A phenylalanine on one of the target's strands lay in the middle of the binding site, with a helix to one side and several acidic residues around it. The target was a bacterial HicB-like antitoxin domain-containing protein, and the binder was a 72-residue minibinder. Nothing was tested at the bench: all structures and effects on binding were predicted by a model.

Target sequence: MKEKYIYPCIIYEEDGIYYANFKDFDACFTDGESIEEVIINAKDVLEGTIFSLLKNNLEIPEPTLTKPNLENNEFLVYIDIWLTPIVDKVKNQTVKKTLTIPKWLNDEAEKHSINFSNLLQTAIKKYLNIQ

Starting binder sequence: NSPPIFLAVILVDGKKFEIYITEEGIFFVDPEGRRHPATEEMFRGKTPEEQLELLRENPKEVFKFLRKVIAQ

Computed backbone of the complex, before any changes:
Amino acid sequence: MKEKYIYPCIIYEEDGIYYANFKDFDACFTDGESIEEVIINAKDVLEGTIFSLLKNNLEIPEPTLTKPNLENNEFLVYIDIWLTPIVDKVKNQTVKKTLTIPKWLNDEAEKHSINFSNLLQTAIKKYLNIQ
Amino acid sequence: NSPPIFLAVILVDGKKFEIYITEEGIFFVDPEGRRHPATEEMFRGKTPEEQLELLRENPKEVFKFLRKVIAQ
């Protein structure tokens, strides 16, 4: 898996609004009131789409790097993303677990100021023999 | 019944919506996790595949719908 991806983004303006679309994805698009805003939003939506693809164990489409056919009011911007931070976010998603433990054990843990979440994570990693 | 298939993310007015497709049609998931079926007139009576094509071809109508969702 590459560390950096670059996707072509087609931007067009209509009635004072800028629209951005990534053709390599099924429906990855956004808008903005300025060129700067729509490019910022485009990077954000690209990162969000890749995050959700990875979260759902789906393949990330390869960028189409051949020059696209552009309409008169369209222009092309290449938007880069770093994959490693996104992968890290997916791995580090937190979930809530509702658990019960015996009262005497809870009372002992609280006396020692135990962080239940950290202890649970450590125990799971040890059981599964992972770091 | 097949599970929903994730398609992409749309960003509207600072809010990210996830787009999913099912055998019953397209729905959007807001940042709070709430589902919003594609209920605009243009999507009515359409197959899921037809709804997807309409979504791709009509981003302005999608933005209009999602802005209504945000205003609620």
């Amino acid at each position: 898996m590459k560390e950096k991806y670059i996707y072509p983004c087609i931007i067009y303006e209509e009635d004072g609004i800028y629209y951005a679309n990534f053709k390599d994805f099924d429906a990855c698009f956004t808008d903005g009131e300025s060129i700067e805003e729509v490019i910022i939003n485009a990077k954000d939506v690209l990162e969000g789409t890749i995050f959700s693809l990875l979260k759902n164990n789906l393949e990330i489409p390869e960028p189409t790097l051949t020059k696209p056919n552009l309409e008169n009011n369209e222009f092309l911007v290449y938007i880069d993303i770093w994959l490693t931070p996104i992968v890290d976010k997916v791995k580090n998603q937190t979930v809530k677990k509702t658990l019960t433990i015996p009262k005497w054990l809870n009372d002992e843990a609280e006396k020692h100021s135990i962080n239940f979440s950290n202890l649970l994570q450590t125990a799971i990693k040890k059981y599964l023999n992972i770091q | 019944n097949s599970p929903p298939i994730f398609l992409a993310v749309i960003l509207v007015d600072g809010k990210k919506f996830e787009i999913y497709i099912t055998e019953e049609g397209i729905f959007f998931v807001d940042p709070e996790g709430r589902r919003h079926p594609a209920t605009e007139e243009m999507f009515r009576g359409k197959t899921p595949e037809e709804q997807l094509e309409l979504l791709r071809e009509n981003p302005k109508e999608v933005f209009k719908f999602l802005r209504k969702v945000i205003a609620q």

In the starting model, the binder's first strand ran between the target strand bearing Phe29 and the target helix bearing Val45 and Thr49. The binder's helices covered Phe29 and Tyr19 and formed salt bridges with the target's Glu14, Asp26 and Asp31. In each round a script made one substitution in the template, meaning the best design up to that point.

Round 1 changed proline 59 to phenylalanine in the binder's second helix, where the proline had rested on the target's Phe29. Predicted affinity was about the same, and the template was kept. The new ring also reached the target's Tyr12 and Tyr19, but the binder's Leu55, Arg56 and Lys60 each lost some packing, which may have cancelled the gain.

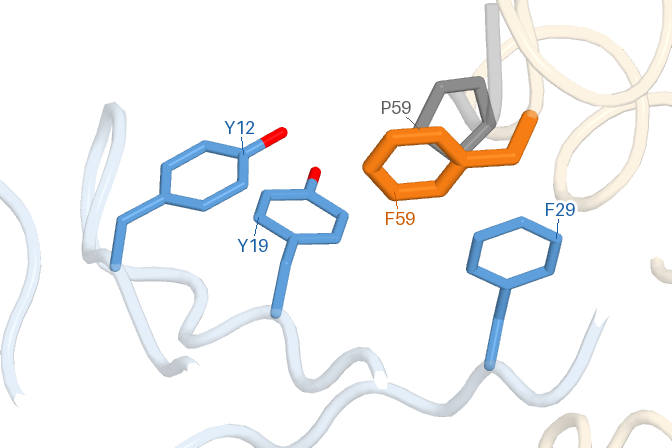
Proline 59 (gray) to phenylalanine (orange), with the target's Tyr12, Tyr19 and Phe29 in blue. Each close-up shows one of several predicted models, with close polar atoms joined by dashes; the text counts only contacts that most of the models share.

Round 2 took isoleucine 19 to alanine on the binder's second strand. The isoleucine had only grazed the target's Ala27. Predicted affinity rose, and the variant became the template. Ala19 made no lasting contact with the target, and the binder lost some packing elsewhere, along with the salt bridge from its Glu18 to the target's Lys55. The contacts did not explain the improvement.

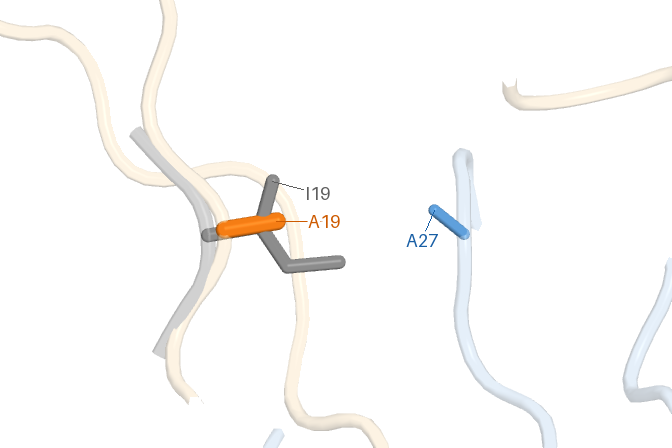
Isoleucine 19 to alanine, near the target's Ala27.

In round 3 the substitution was leucine 55 to tyrosine, at a position in the binder's first helix that lay against the target's Ala27. Predicted affinity was lower, so the leucine stayed. The tyrosine touched the target's Phe29 as well as Ala27. Despite that added contact, a rigid ring with a polar tip may have fitted this nonpolar patch less comfortably.

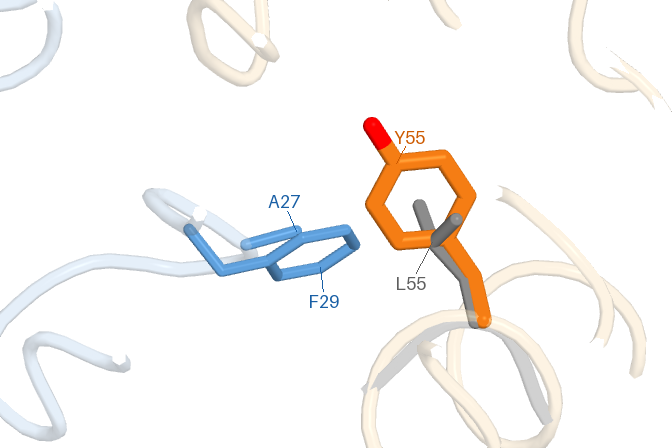
Leucine 55 to tyrosine, beside the target's Ala27 and Phe29.

Round 4 changed alanine 8 to isoleucine on the binder's first strand, where the alanine had sat against the target's Ala27 and Cys28. Predicted affinity fell sharply, and the substitution was dropped. The model could not place this binder reliably, leaving no contacts to interpret. A branched side chain plausibly needed more room than the target's strand allowed.

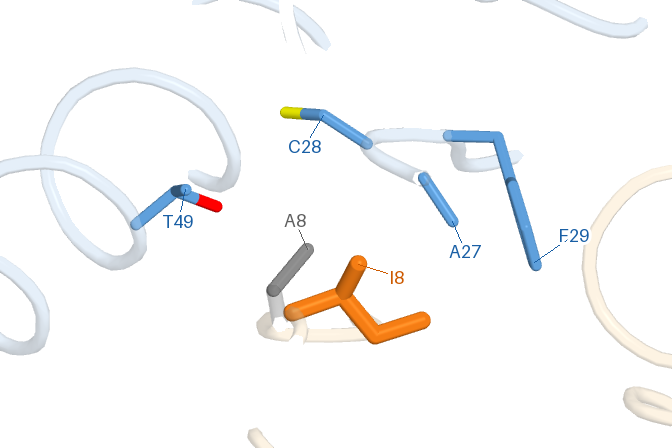
Alanine 8 to isoleucine, with the target's Ala27, Cys28, Phe29 and Thr49.

Round 5 took phenylalanine 63 to leucine in the binder's second helix. The ring had lain across the target's Tyr19, Phe29, Thr30 and Asp31. Predicted affinity was much higher, and Leu63 joined Ala19 in the template. The leucine touched the same target residues, which suggested a difference of fit: a smaller, nonaromatic side chain may have let the helix settle more easily onto the sheet.

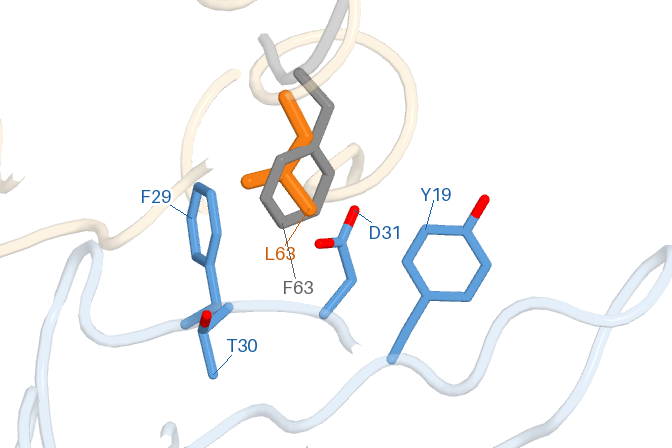
Phenylalanine 63 to leucine, with the target's Tyr19, Phe29, Thr30 and Asp31.

Round 6 changed alanine 8 to glycine, removing the binder methyl group next to the target's Ala27 and Cys28. Predicted affinity rose, and Gly8 was carried forward. The glycine only brushed the target's Ala27 and Thr49, but its neighbours Leu7 and Val9 gained backbone hydrogen bonds with Ala27. The binder's Lys16 also gained packing on the target's Asp44, while its Phe6 left Thr49. Removing the side chain probably let the binder and target strands come close enough to pair as in a β-sheet.

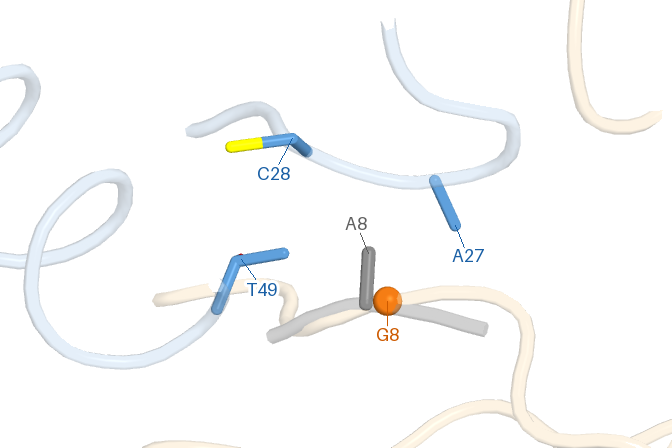
Alanine 8 to glycine, with the target's Ala27, Cys28 and Thr49.

Round 7 took asparagine 58 to histidine at a binder loop position that had no persistent contact with the target. Predicted affinity hardly moved, and the template stood. The histidine did not engage the target either, the likely reason it mattered so little.

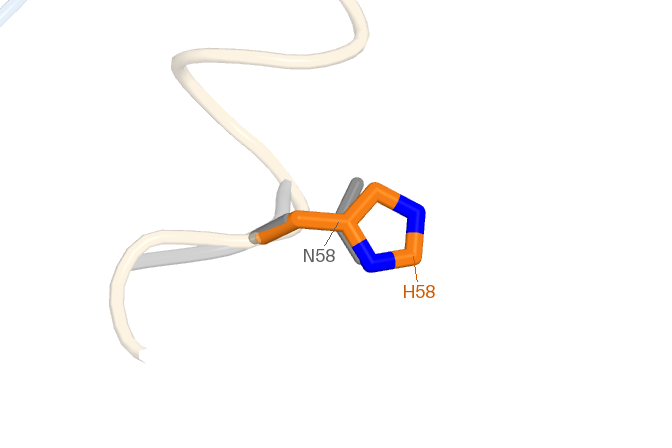
Asparagine 58 to histidine, with no target residue near enough to be drawn.

In round 8 the substitution was leucine 63 to tryptophan, where the leucine had covered the target's Tyr19, Phe29, Thr30 and Asp31. A large fall in predicted affinity followed, and Leu63 was retained. The tryptophan lost the packing on Asp31, and the binder's Leu7 lost its backbone bond to the target's Ala27. The binder's Asp13 gained a backbone hydrogen bond to Asp31, but this put like charges close together. The bulky indole seemed to have shifted the binder on the site.

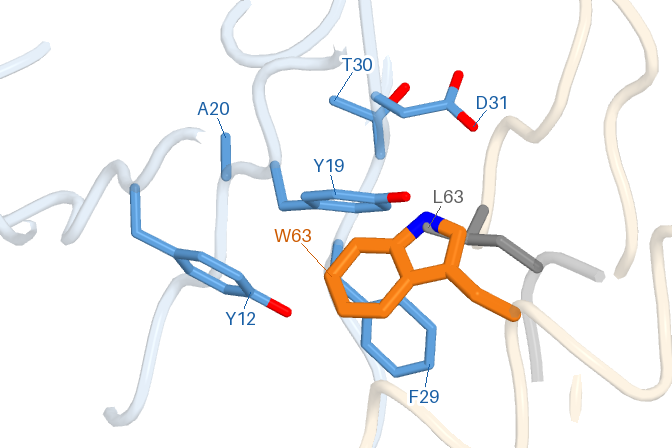
Leucine 63 to tryptophan, among target residues including Tyr19, Phe29, Thr30 and Asp31.

Round 9 changed arginine 56 to threonine in the binder's first helix. The arginine had lain against the target's Asp26, formed a salt bridge with it, and donated hydrogen bonds to the target backbone at Lys23 and Phe25. Predicted affinity held steady, leaving the template as it was. Threonine kept only the packing on Asp26, and the binder's Leu52 lost touch with that residue. The arginine's polar bonds may have been worth little in competition with water.

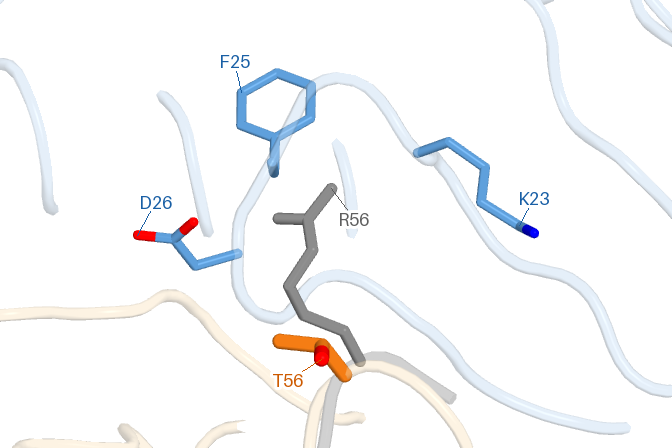
Arginine 56 to threonine, with the target's Lys23, Phe25 and Asp26.

Round 10 took arginine 56 to valine, replacing the same links to the target's Lys23, Phe25 and Asp26 with a short nonpolar side chain. There was no clear change in predicted affinity, and Arg56 remained. Valine only skimmed the target's Asn21 and Asp26, and the binder's Leu52 and Leu55 lost their packing on Asp26 and Phe29, respectively. This again implied that the salt bridge was dispensable.

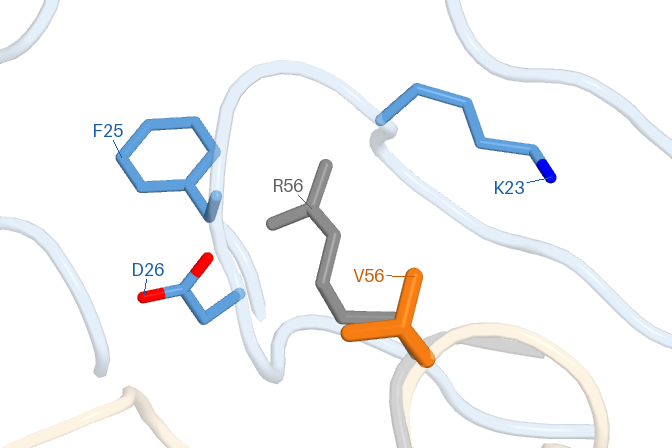
Arginine 56 to valine, with the target's Lys23, Phe25 and Asp26.

Round 11 changed glycine 8 to tyrosine, at the point where the binder's first strand passed lightly by the target's Ala27 and Thr49. Predicted affinity was far lower, and the glycine stayed. The ring packed against the target's Ala27 and Phe29, but the binder's Leu7 and Val9 lost their backbone bonds to Ala27, and Leu7 came off the target's Asp26. The side chain apparently wedged the strands apart, consistent with the results for alanine and isoleucine.

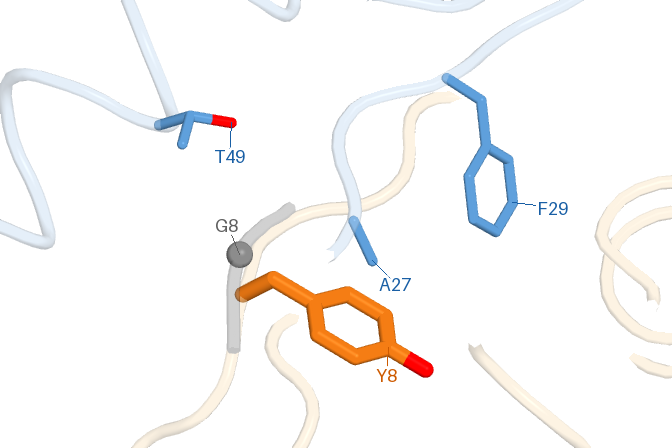
Glycine 8 to tyrosine, with the target's Ala27, Phe29 and Thr49.

Round 12 took valine 62 to lysine in the binder's second helix, where the valine had been touching the target's Phe29. Predicted affinity fell, and the variant was set aside. Lysine still reached Phe29, while the binder's Ile10 lost contact with the target's Ala27. A charge was probably costly within the nonpolar cluster around that ring.

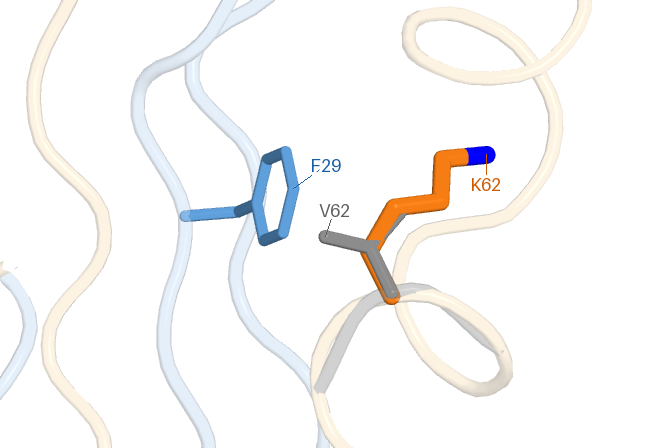
Valine 62 to lysine, beside the target's Phe29.

In round 13 the substitution was proline 59 to isoleucine. In this template the proline lay against the target's Asn21 and Phe29. The variant roughly matched the template in predicted affinity and was not adopted. Isoleucine kept those contacts and added the target's Tyr12, perhaps offset by the binder's Ile10 and Leu55 losing their hold on the target's Ala27.

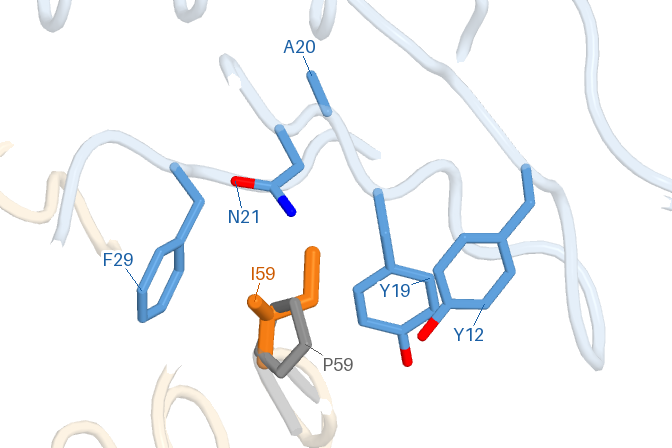
Proline 59 to isoleucine, among target residues including Tyr12, Asn21 and Phe29.

Round 14 changed isoleucine 10 to glutamine on the binder's first strand, where the isoleucine had packed against the target's Ala27 and Phe29. Predicted affinity stayed level, and Ile10 was kept. Glutamine still lay on Phe29 and formed a hydrogen bond to the backbone of Ala27. The backbone bond with Phe29 passed from the binder's Leu11 to its Val9, and packing along the target's helix was rearranged. Gains and losses appeared to balance.

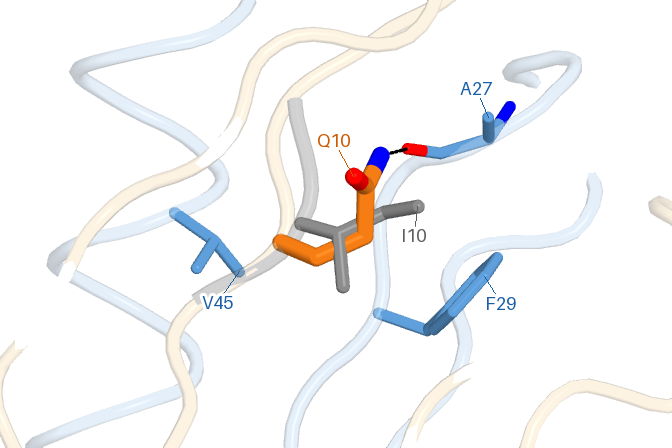
Isoleucine 10 to glutamine, with the target's Ala27, Phe29 and Val45.

Round 15 took tyrosine 20 to tryptophan on the binder's second strand, where the tyrosine had no regular partner on the target. Predicted affinity was essentially unchanged, and the template was kept. The larger ring just reached the target's Asn56, probably too lightly to matter.

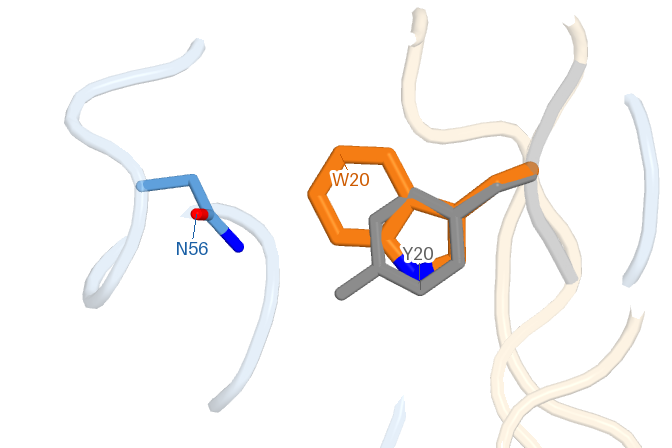
Tyrosine 20 to tryptophan, near the target's Asn56.

Round 16 changed proline 59 to glutamate, putting an acid where the binder met the target's Asn21 and Phe29. Predicted affinity showed little response, so the proline remained. Glutamate packed against the target's Tyr12 and Phe29 and formed a hydrogen bond with Asn21. Its methylene groups could apparently cover the ring while its charged end found a polar partner.

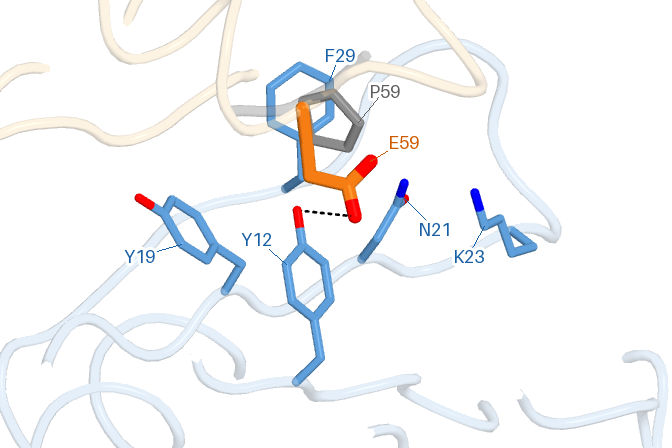
Proline 59 to glutamate, among target residues including Tyr12, Asn21 and Phe29.

Round 17 took leucine 63 to phenylalanine, restoring the starting residue over the target's Tyr19, Phe29, Thr30 and Asp31, this time with Gly8 in the binder. Predicted affinity was lower, and the template kept its leucine. The ring touched the same residues and the binder's Val9 gained a backbone bond with Phe29, but its Val9, Ile10 and Leu52 each lost some packing. As in rounds 5 and 8, an aromatic ring seemed the poorer fit here.

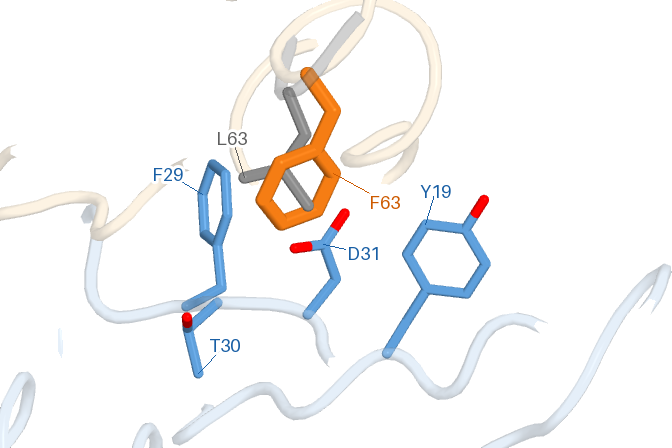
Leucine 63 to phenylalanine, with the target's Tyr19, Phe29, Thr30 and Asp31.

In round 18 the substitution was tyrosine 20 to serine, removing a binder ring that had made no sustained contact with the target. Predicted affinity was much as before, and Tyr20 stayed. Serine also failed to engage the target, suggesting that this position lay outside the working interface.

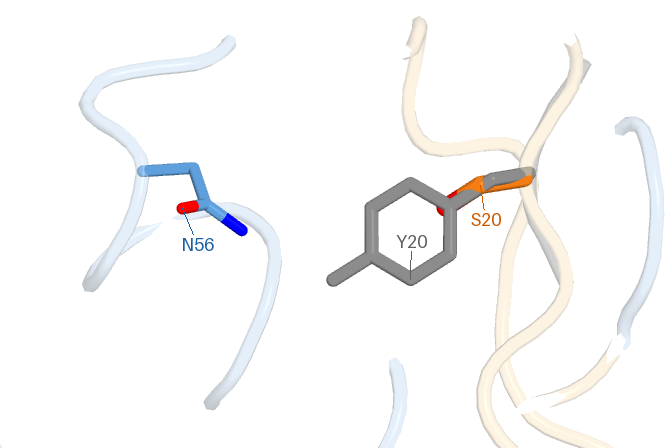
Tyrosine 20 to serine, near the target's Asn56.

Round 19 changed leucine 63 to methionine, again facing the target's Tyr19, Phe29, Thr30 and Asp31. The two designs were comparable in predicted affinity, and the template was not replaced. Methionine kept all of those contacts, and backbone hydrogen bonds appeared from the binder's Arg56 and Lys60 to the target's Asn21 and Tyr12, respectively. A flexible nonpolar chain could presumably adapt to this surface as leucine did.

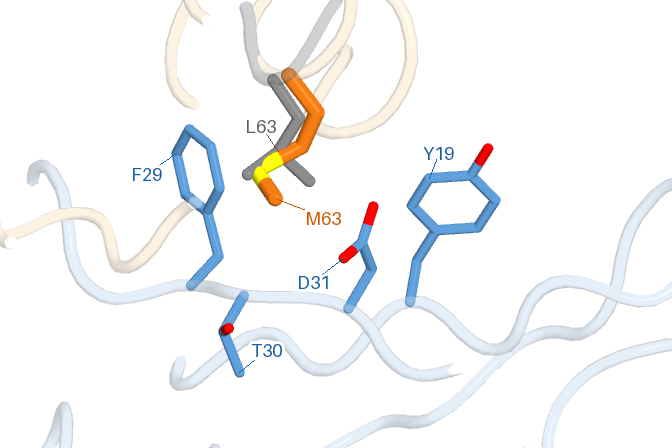
Leucine 63 to methionine, with the target's Tyr19, Phe29, Thr30 and Asp31.

The best design overall was the template from round 6, which combined isoleucine 19 to alanine, phenylalanine 63 to leucine and alanine 8 to glycine. Its predicted affinity was far higher than that of the starting binder, and its interface was modelled with confidence.

Final binder sequence: NSPPIFLGVILVDGKKFEAYITEEGIFFVDPEGRRHPATEEMFRGKTPEEQLELLRENPKEVLKFLRKVIAQ

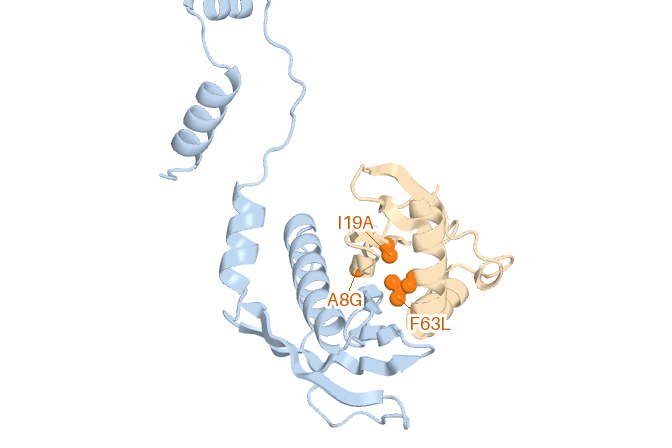
The final complex, with the target in pale blue, the binder in pale orange and the side chains that differ from the start as orange spheres.

The predictions favored a binder whose first strand paired closely with the target, through backbone bonds from Leu7, Val9 and Leu11 to the target's Ala27 and Phe29. Glycine suited binder position 8 best, with alanine behind it. Nonpolar side chains at binder positions 6, 9 and 11 lined the target's helix, while Lys16, Lys60 and Arg67 paired with the target's Asp44, Glu14 and Asp31, although none of these positions was varied.

Over the target's Phe29 and Tyr19, the predictions favored a medium-sized, nonaromatic, hydrophobic side chain at binder position 63, either leucine or methionine, supported by Leu55 and Val62. Alanine was preferred to isoleucine at position 19, for reasons the contacts did not show. Positions 10, 20, 56, 58 and 59 tolerated the substitutions tried without benefiting from them. The choices to avoid were bulk at position 8, an aromatic ring at 63 (tryptophan above all), tyrosine at 55 and lysine at 62.